Engineer: The target is a UspA domain-containing protein from Candidatus Coatesbacteria: MFKKILIATDGSEYAVRAAEVALDLAHKTGARVLVLSVIDAGVLGDFHGESEKERARVERDMRLAAEGNVEYVLRLAADVGVEATGHVLTGRPNIEMVNLTNSEAADLIVLGRHRRRSIGRIMRSDLAVRLMEDLDCSILVVV

The starting design is a 70-residue minibinder: NELELEFYINSKKKNDTVTEARKIIVESEPGSTDIILRIFFKSGKKVIVKVKTYEEAIKIIEESVKKVKQ

The predicted pose of the binder on its target:
């Protein structure tokens, strides 16, 4: 049914919850998992006015955090016996998500959503529909 | 209350048929271990299905996705 599931994680409790749901689904369906964390290039750009040493340190810290976020989910995958690979990319999160999905031929993307009613939550629902226009795969949103 | 999933089913087909689901909402029934599936079809039709286990819900979702991909 599903063969390759992409899990996007930013380390938040909502992303971790979504990852747990995705891994349970992967275990039950025999799917493999891709774990993605994106270093947001827009955030790195906010440090243009800082010294080169400060920018390098911020970039290193963001990379270490992204790697840790991916490693955490990979350990969850190992705990349930799901085959998984980790990916840390730099760029715009939506673009990098679409690119990896297409290049790896993932057939499901799993996203987490904050339950509170907010503009961000509303946009996240619209985002899933908009992402589907650029993709051939399905999307699961975990609330 | 403990489980809420929104499954968006992607299909390249432009035809809108009664049997092609576009969205399935899966949630726990309050005060119960039962699971409710709210199935939204491309035609606009809505169907509610109640199952006892998550595994039963997964099977329904898999069947819905299989139909859309054909």

How does it sit?

Analyst: All structures and binding effects here come from computation rather than measurement. The binder's first strand pairs with a target strand, with backbone hydrogen bonds from Glu4, Glu6 and Tyr8 to target Val143, Val141 and Ile139. Binder Leu5, Phe7 and Tyr8 cover hydrophobic side chains, and Asn10, in the following loop, hydrogen-bonds to the target's backbone. The binder's first helix rests against target Met1, Leu25 and Lys28.

Engineer: What do the binder replacements Phe7 to Trp and Glu55 to Leu do to the strength of the complex?

Analyst: They weaken it greatly in the prediction, leaving no reliable pose. Phe7 sits against target Phe2, Leu108 and Leu140, where tryptophan may be too bulky, and leucine cannot keep Glu55's salt bridge to target Lys28.

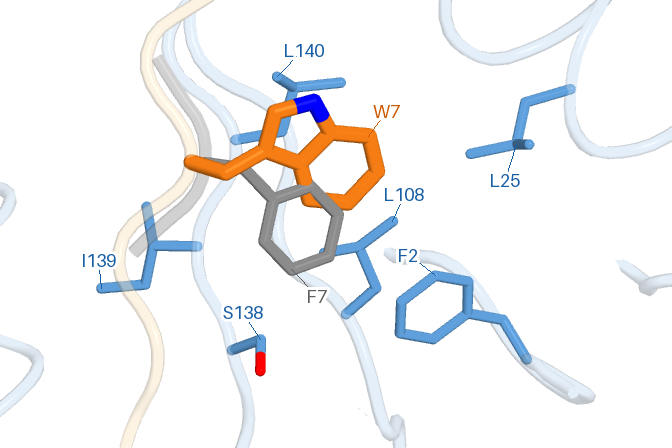
Phe7 to Trp, with the old side chain gray, the new one orange, and target residues including Phe2, Leu108 and Leu140 blue. The close-ups each come from a single predicted structure, whose polar contacts are dashed; the text follows the consensus of the predictions, so the two can differ.

Engineer: Suppose someone makes Glu4 to Asp, Tyr54 to Phe, Glu55 to Tyr and Ile58 to Leu. An upgrade?

Analyst: More of a predicted wash, so the starting design remains the current lead. Asp4 adds a salt bridge to target Arg115, but positions 54 and 55 let go of target Lys28, and binder Lys12 stops resting against target Asp136. The gains and losses may cancel.

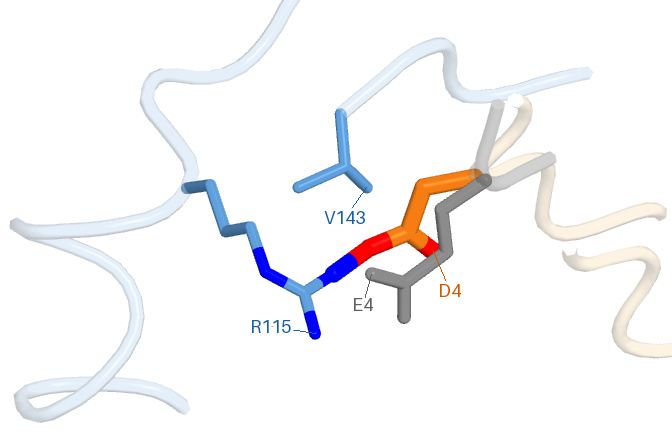
Glu4 to Asp beside target Arg115 and Val143.

Engineer: In which direction do Glu6 to Tyr and Phe7 to Ile push binding?

Analyst: Far downward, as modelled, with the binder's placement uncertain. Tyrosine lacks the charge for Glu6's salt bridge to target Arg113, while isoleucine reshapes the hydrophobic contact next door. Either could be responsible.

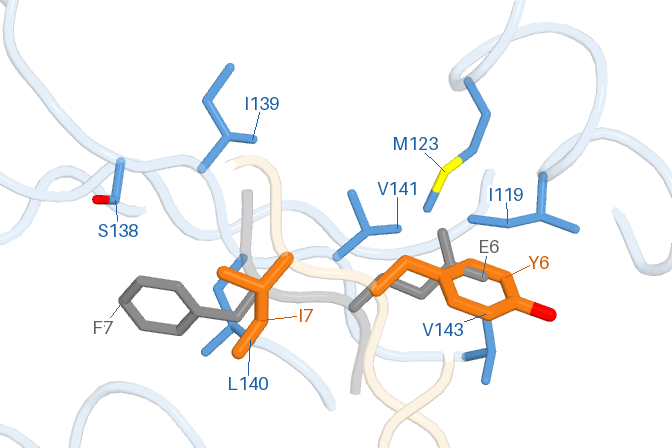
Glu6 to Tyr and Phe7 to Ile near target Leu140, Val141 and Val143.

Engineer: Quick sanity check on Glu4 to Asp with Tyr8 to Arg: gain, loss, or wash?

Analyst: A predicted loss, without a dependable pose. Tyr8 covers target Ala128, Val129, Met132 and Val141, a nonpolar patch ill suited to a charge. Since Asp4 also appears in the neutral variant, arginine is the likelier cause.

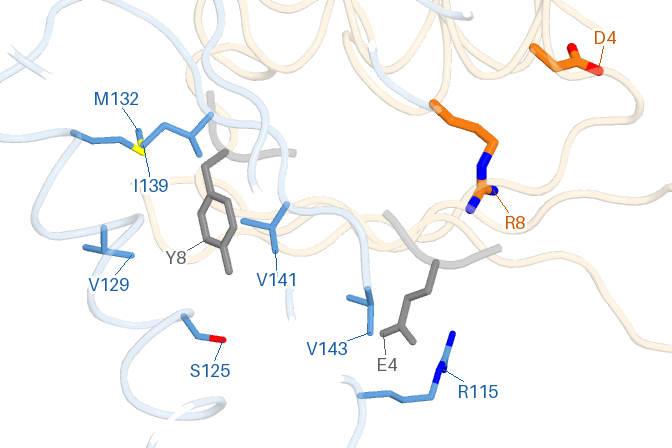
Tyr8 to Arg and Glu4 to Asp, laid onto the earlier design's pose, with target Arg115, Met132 and Val141.

Engineer: What do Phe7 to Leu, Tyr8 to Leu, Asn10 to Leu and Glu55 to Trp do to the complex?

Analyst: They are expected to weaken it severely, and no clear arrangement emerges. Two aromatic rings leave the strand, and the Lys28 salt bridge goes. Leucine also cannot reproduce Asn10's side-chain hydrogen bonds to the backbone of target Met132, Leu135 and Cys137.

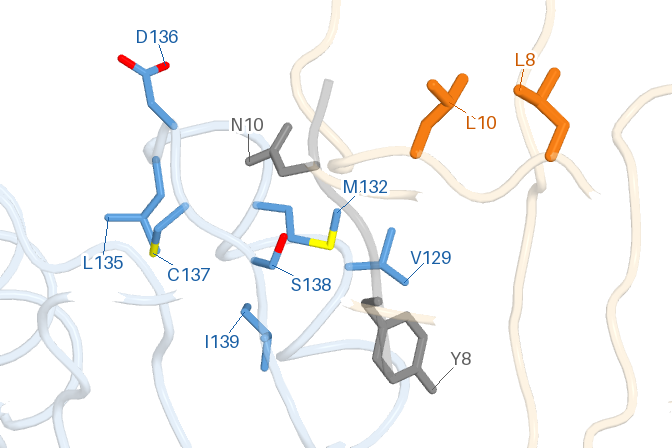
Tyr8 to Leu and Asn10 to Leu, laid onto the earlier design's pose, with target Met132, Leu135 and Cys137.

Engineer: Would Tyr54 to Val with Val65 to Ala be an upgrade?

Analyst: No, a large computed downgrade, with no trustworthy pose. These helix residues lean on target Lys28 and Met1, respectively. Shrinking both may remove support for the helix, though their separate effects are unknown.

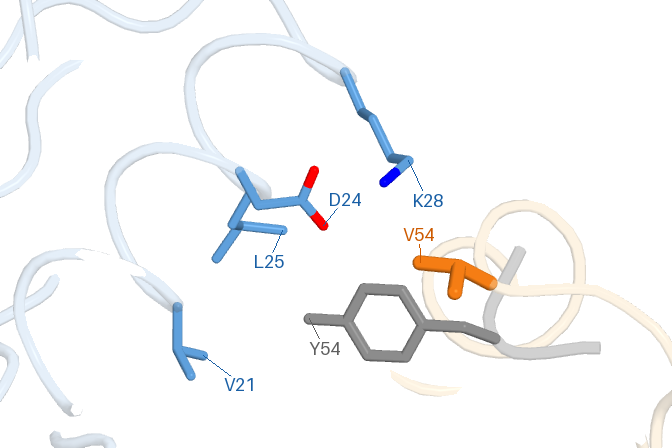
Tyr54 to Val near target Asp24, Leu25 and Lys28.

Engineer: Which way do Asn1 to Asp and Glu4 to Arg push binding?

Analyst: Upward in the prediction, and this variant becomes the current lead. Position 1 shifts from grazing target Arg115 to grazing Arg17, Arg4 keeps the backbone bond to target Val143, and binder Leu5 gains contact with target Val21. Yet Arg4 lies near the similarly charged target Arg113, and binder Glu55 loses its salt bridge, so the contacts don't fully explain the gain.

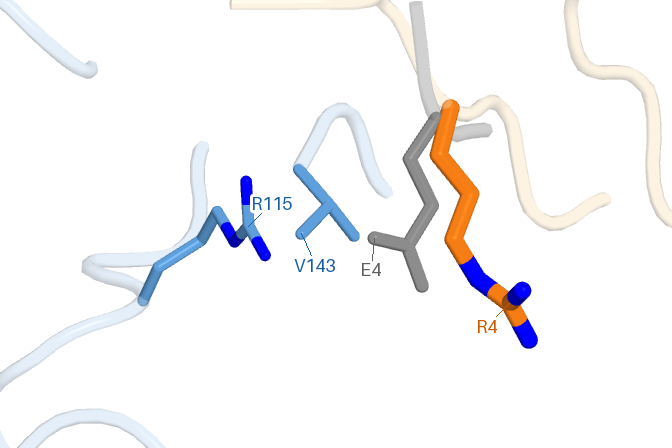
Glu4 to Arg beside target Arg115 and Val143.

Engineer: On that lead, Glu6 to Phe with Tyr8 to Leu: gain, loss, or wash?

Analyst: A heavy predicted loss, with the docking unresolved. Phenylalanine cannot form the salt bridge to target Arg113, and leucine may cover target Met132 and Val141 less well than tyrosine's broad ring.

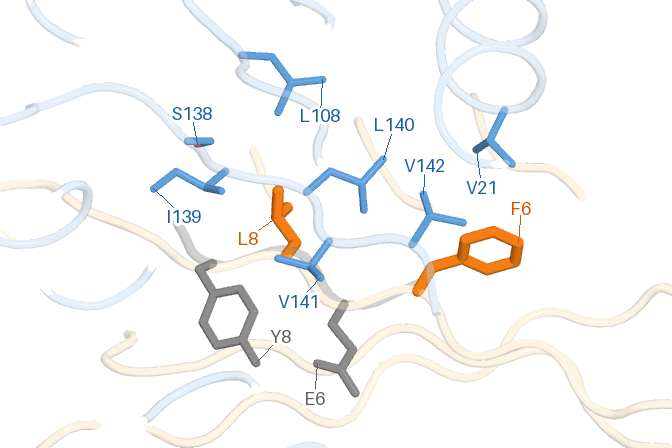
Tyr8 to Leu and Glu6 to Phe with target Ile139, Leu140 and Val141.

Engineer: What do Leu5 to Pro and Tyr8 to Val do to binding strength?

Analyst: They reduce it sharply, as modelled, and no pose is convincing. Leu5 nestles against target Val21, Leu140 and Val142. Proline lacks a backbone NH and may distort the pairing strand, while valine has much less reach than Tyr8.

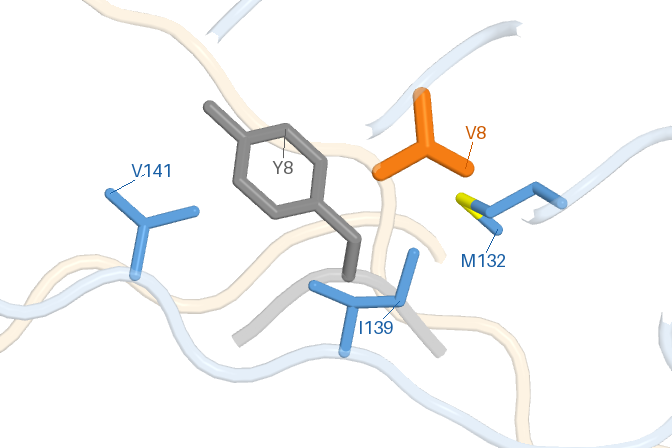
Tyr8 to Val, laid onto the earlier design's pose, with target Met132, Ile139 and Val141.

Engineer: Suppose someone combines Tyr8 to Leu with Asn10 to Thr. An upgrade?

Analyst: No, a steep predicted downgrade, with the placement in doubt. Both original residues touch target Met132. Threonine is polar but shorter than asparagine, so it may miss the backbone of target Leu135 and Cys137. Losing the ring could also account for the result.

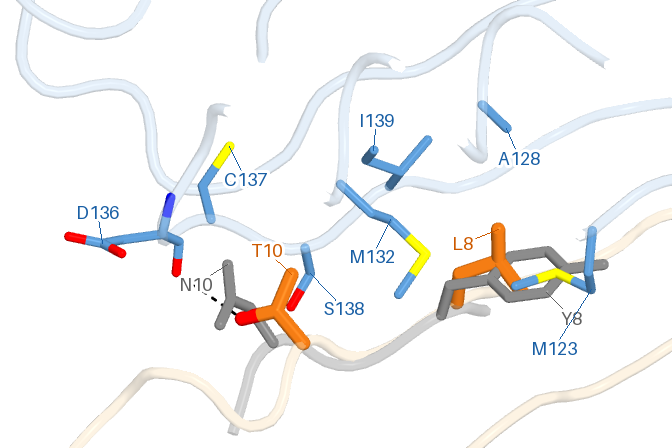
Tyr8 to Leu and Asn10 to Thr near target Met132, Asp136 and Cys137.

Engineer: Where do Asp1 to Pro, Arg4 to His, Leu5 to Tyr and Glu62 to Val push binding?

Analyst: Downward, by the prediction. His4 keeps the backbone pairing, Tyr5 keeps leucine's neighbours, and Val62 still skims target Met1 and Thr29. Pro1 loses a faint contact with target Arg17, and binder Ile58 comes off target Lys28. These small differences identify no clear cause.

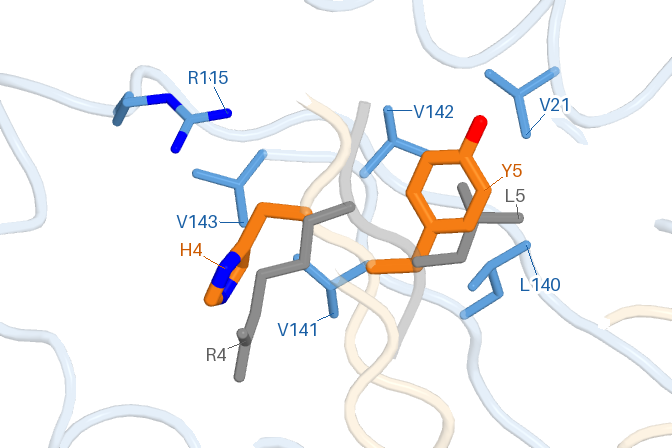
Leu5 to Tyr and Arg4 to His with target Val21, Val142 and Val143.

Engineer: Quick check on Asp1 to Val and Glu2 to Lys: gain, loss, or wash?

Analyst: A computed loss, even though Lys2's backbone hydrogen-bonds to target Arg17. The binder's tip gives up two negative charges and adds a positive one near target Arg17 and Arg115, plausibly a poorer match. Binder Glu55 also stops resting on target Lys28.

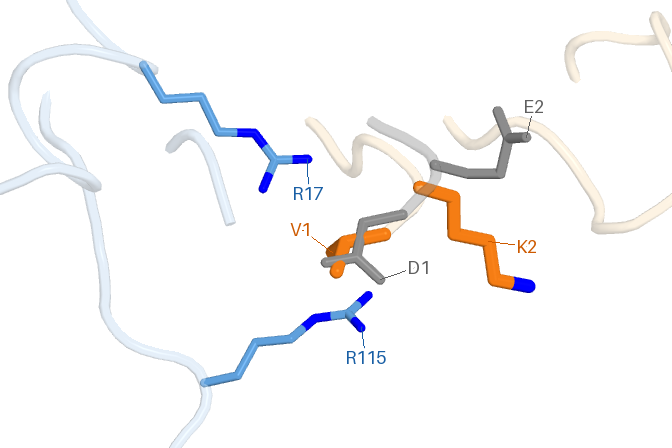
Glu2 to Lys and Asp1 to Val beside target Arg17 and Arg115.

Engineer: What do Phe7 to Tyr and Tyr54 to Phe do to the complex?

Analyst: They are predicted to weaken it greatly, leaving its arrangement uncertain. Phe54 appears in the earlier neutral variant, so suspicion falls on Tyr7, whose hydroxyl may fit poorly beside the nonpolar target Phe2 and Leu140.

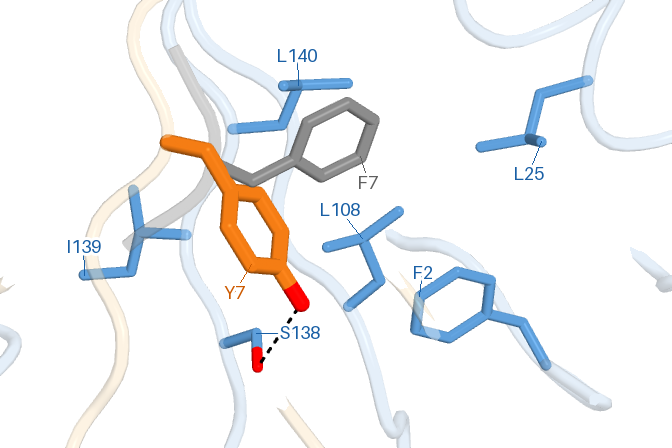
Phe7 to Tyr among target Phe2, Leu108 and Leu140.

Engineer: Would Glu2 to Asn, Phe7 to Ala, Thr19 to Asn and Lys66 to Glu be an upgrade?

Analyst: Yes, a predicted upgrade, and all four enter the current lead. Ala7 only brushes target Ile139 and Leu140, Asn2 grazes target Val143, and Asn19 makes no lasting contact. Unlike the lysine, Glu66 lies against target Met1 and hydrogen-bonds to its backbone. Binder Glu62 and Val65 gain contacts with target Phe2 and Ser138, while packing against target Val21, Leu25 and Lys28 fades. The small alanine may let the helix settle differently, but no variant isolates it.

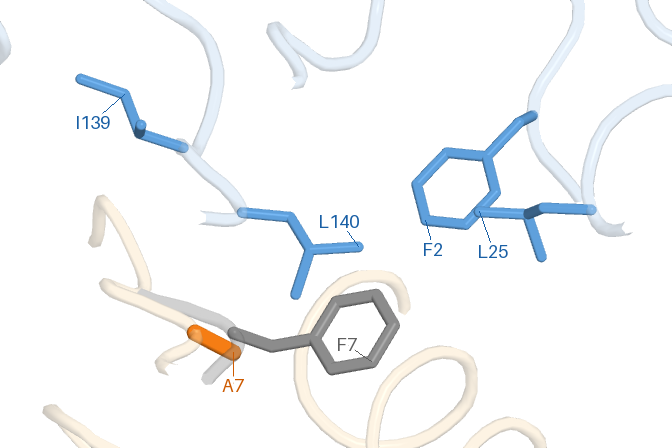
Phe7 to Ala with target Phe2, Leu25, Ile139 and Leu140.

Engineer: In which direction do Glu55 to Asp and Ile58 to Leu push binding?

Analyst: Upward, as modelled, so both carry forward. Where Glu55 only grazes target Lys28, Asp55 forms a salt bridge, despite the nearby negative charge of target Asp24. Position 58 trades a light touch on target Leu25 for one on Asp24. The restored bridge is a plausible reason for the gain.

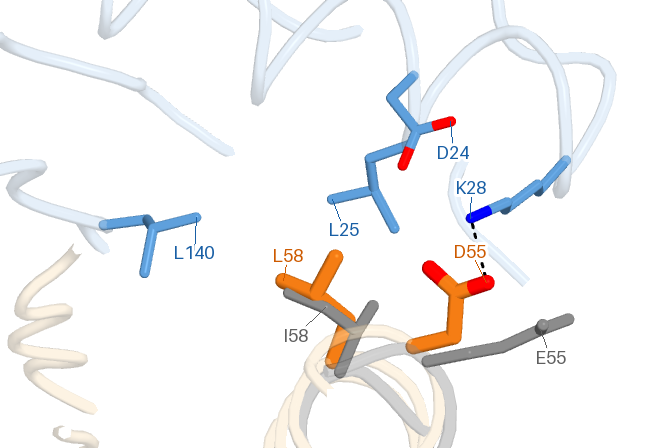
Glu55 to Asp and Ile58 to Leu near target Asp24, Leu25 and Lys28.

Engineer: Leu5 to Met with Ile61 to Tyr: gain, loss, or wash?

Analyst: A large predicted loss, with no settled pose. Leu5 rests on target Val142, and Ile61 just reaches target Leu140. Methionine is more flexible and tyrosine bulkier, so either might disturb the fit against the target strand.

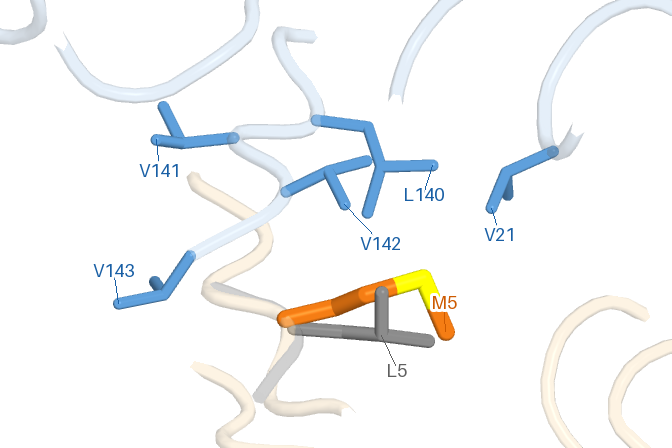
Leu5 to Met beside target Val21, Leu140 and Val142.

Engineer: Which design comes out best overall?

Analyst: The one carrying Asn1 to Asp, Glu2 to Asn, Glu4 to Arg, Phe7 to Ala, Thr19 to Asn, Glu55 to Asp, Ile58 to Leu and Lys66 to Glu. It is predicted to bind far better than the start, with a confidently modelled interface: DNLRLEAYINSKKKNDTVNEARKIIVESEPGSTDIILRIFFKSGKKVIVKVKTYDEALKIIEESVEKVKQ

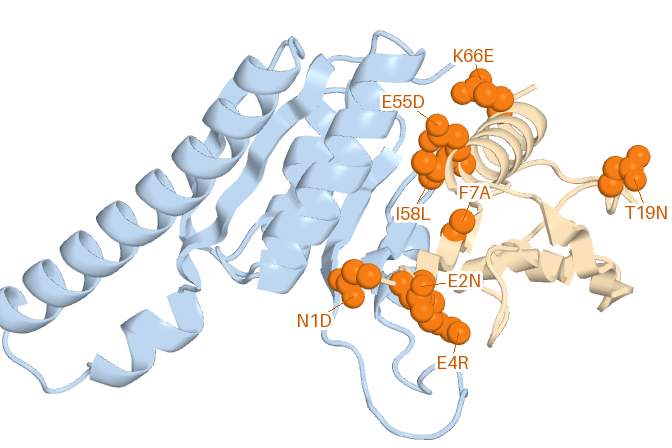
The whole final complex, with the target pale blue, the binder pale orange and side chains that differ from the start as orange spheres.

Engineer: So what does this target want from a binder?

Analyst: The predictions favor a strand paired through binder positions 4, 6 and 8 with target Val143, Val141 and Ile139. Position 4 accepts either charge. The best design keeps Leu5 against target Val142, an acidic Glu6 for target Arg113, an aromatic Tyr8 over target Met132, and Asn10's amide for the target backbone around Leu135.

Around that core, they favor an acid at binder position 1 for target Arg17, another at 55 for target Lys28, and a small residue at 7 together with a helix whose Glu62, Val65 and Glu66 meet target Met1 and Phe2.

They disfavor variants that replace Glu6, Tyr8 or Asn10, put proline in the strand, enlarge positions 5, 7 or 61, shrink 54 and 65 together, or make the first two residues more positive. Because the replacements come in groups, each single-position preference remains an inference.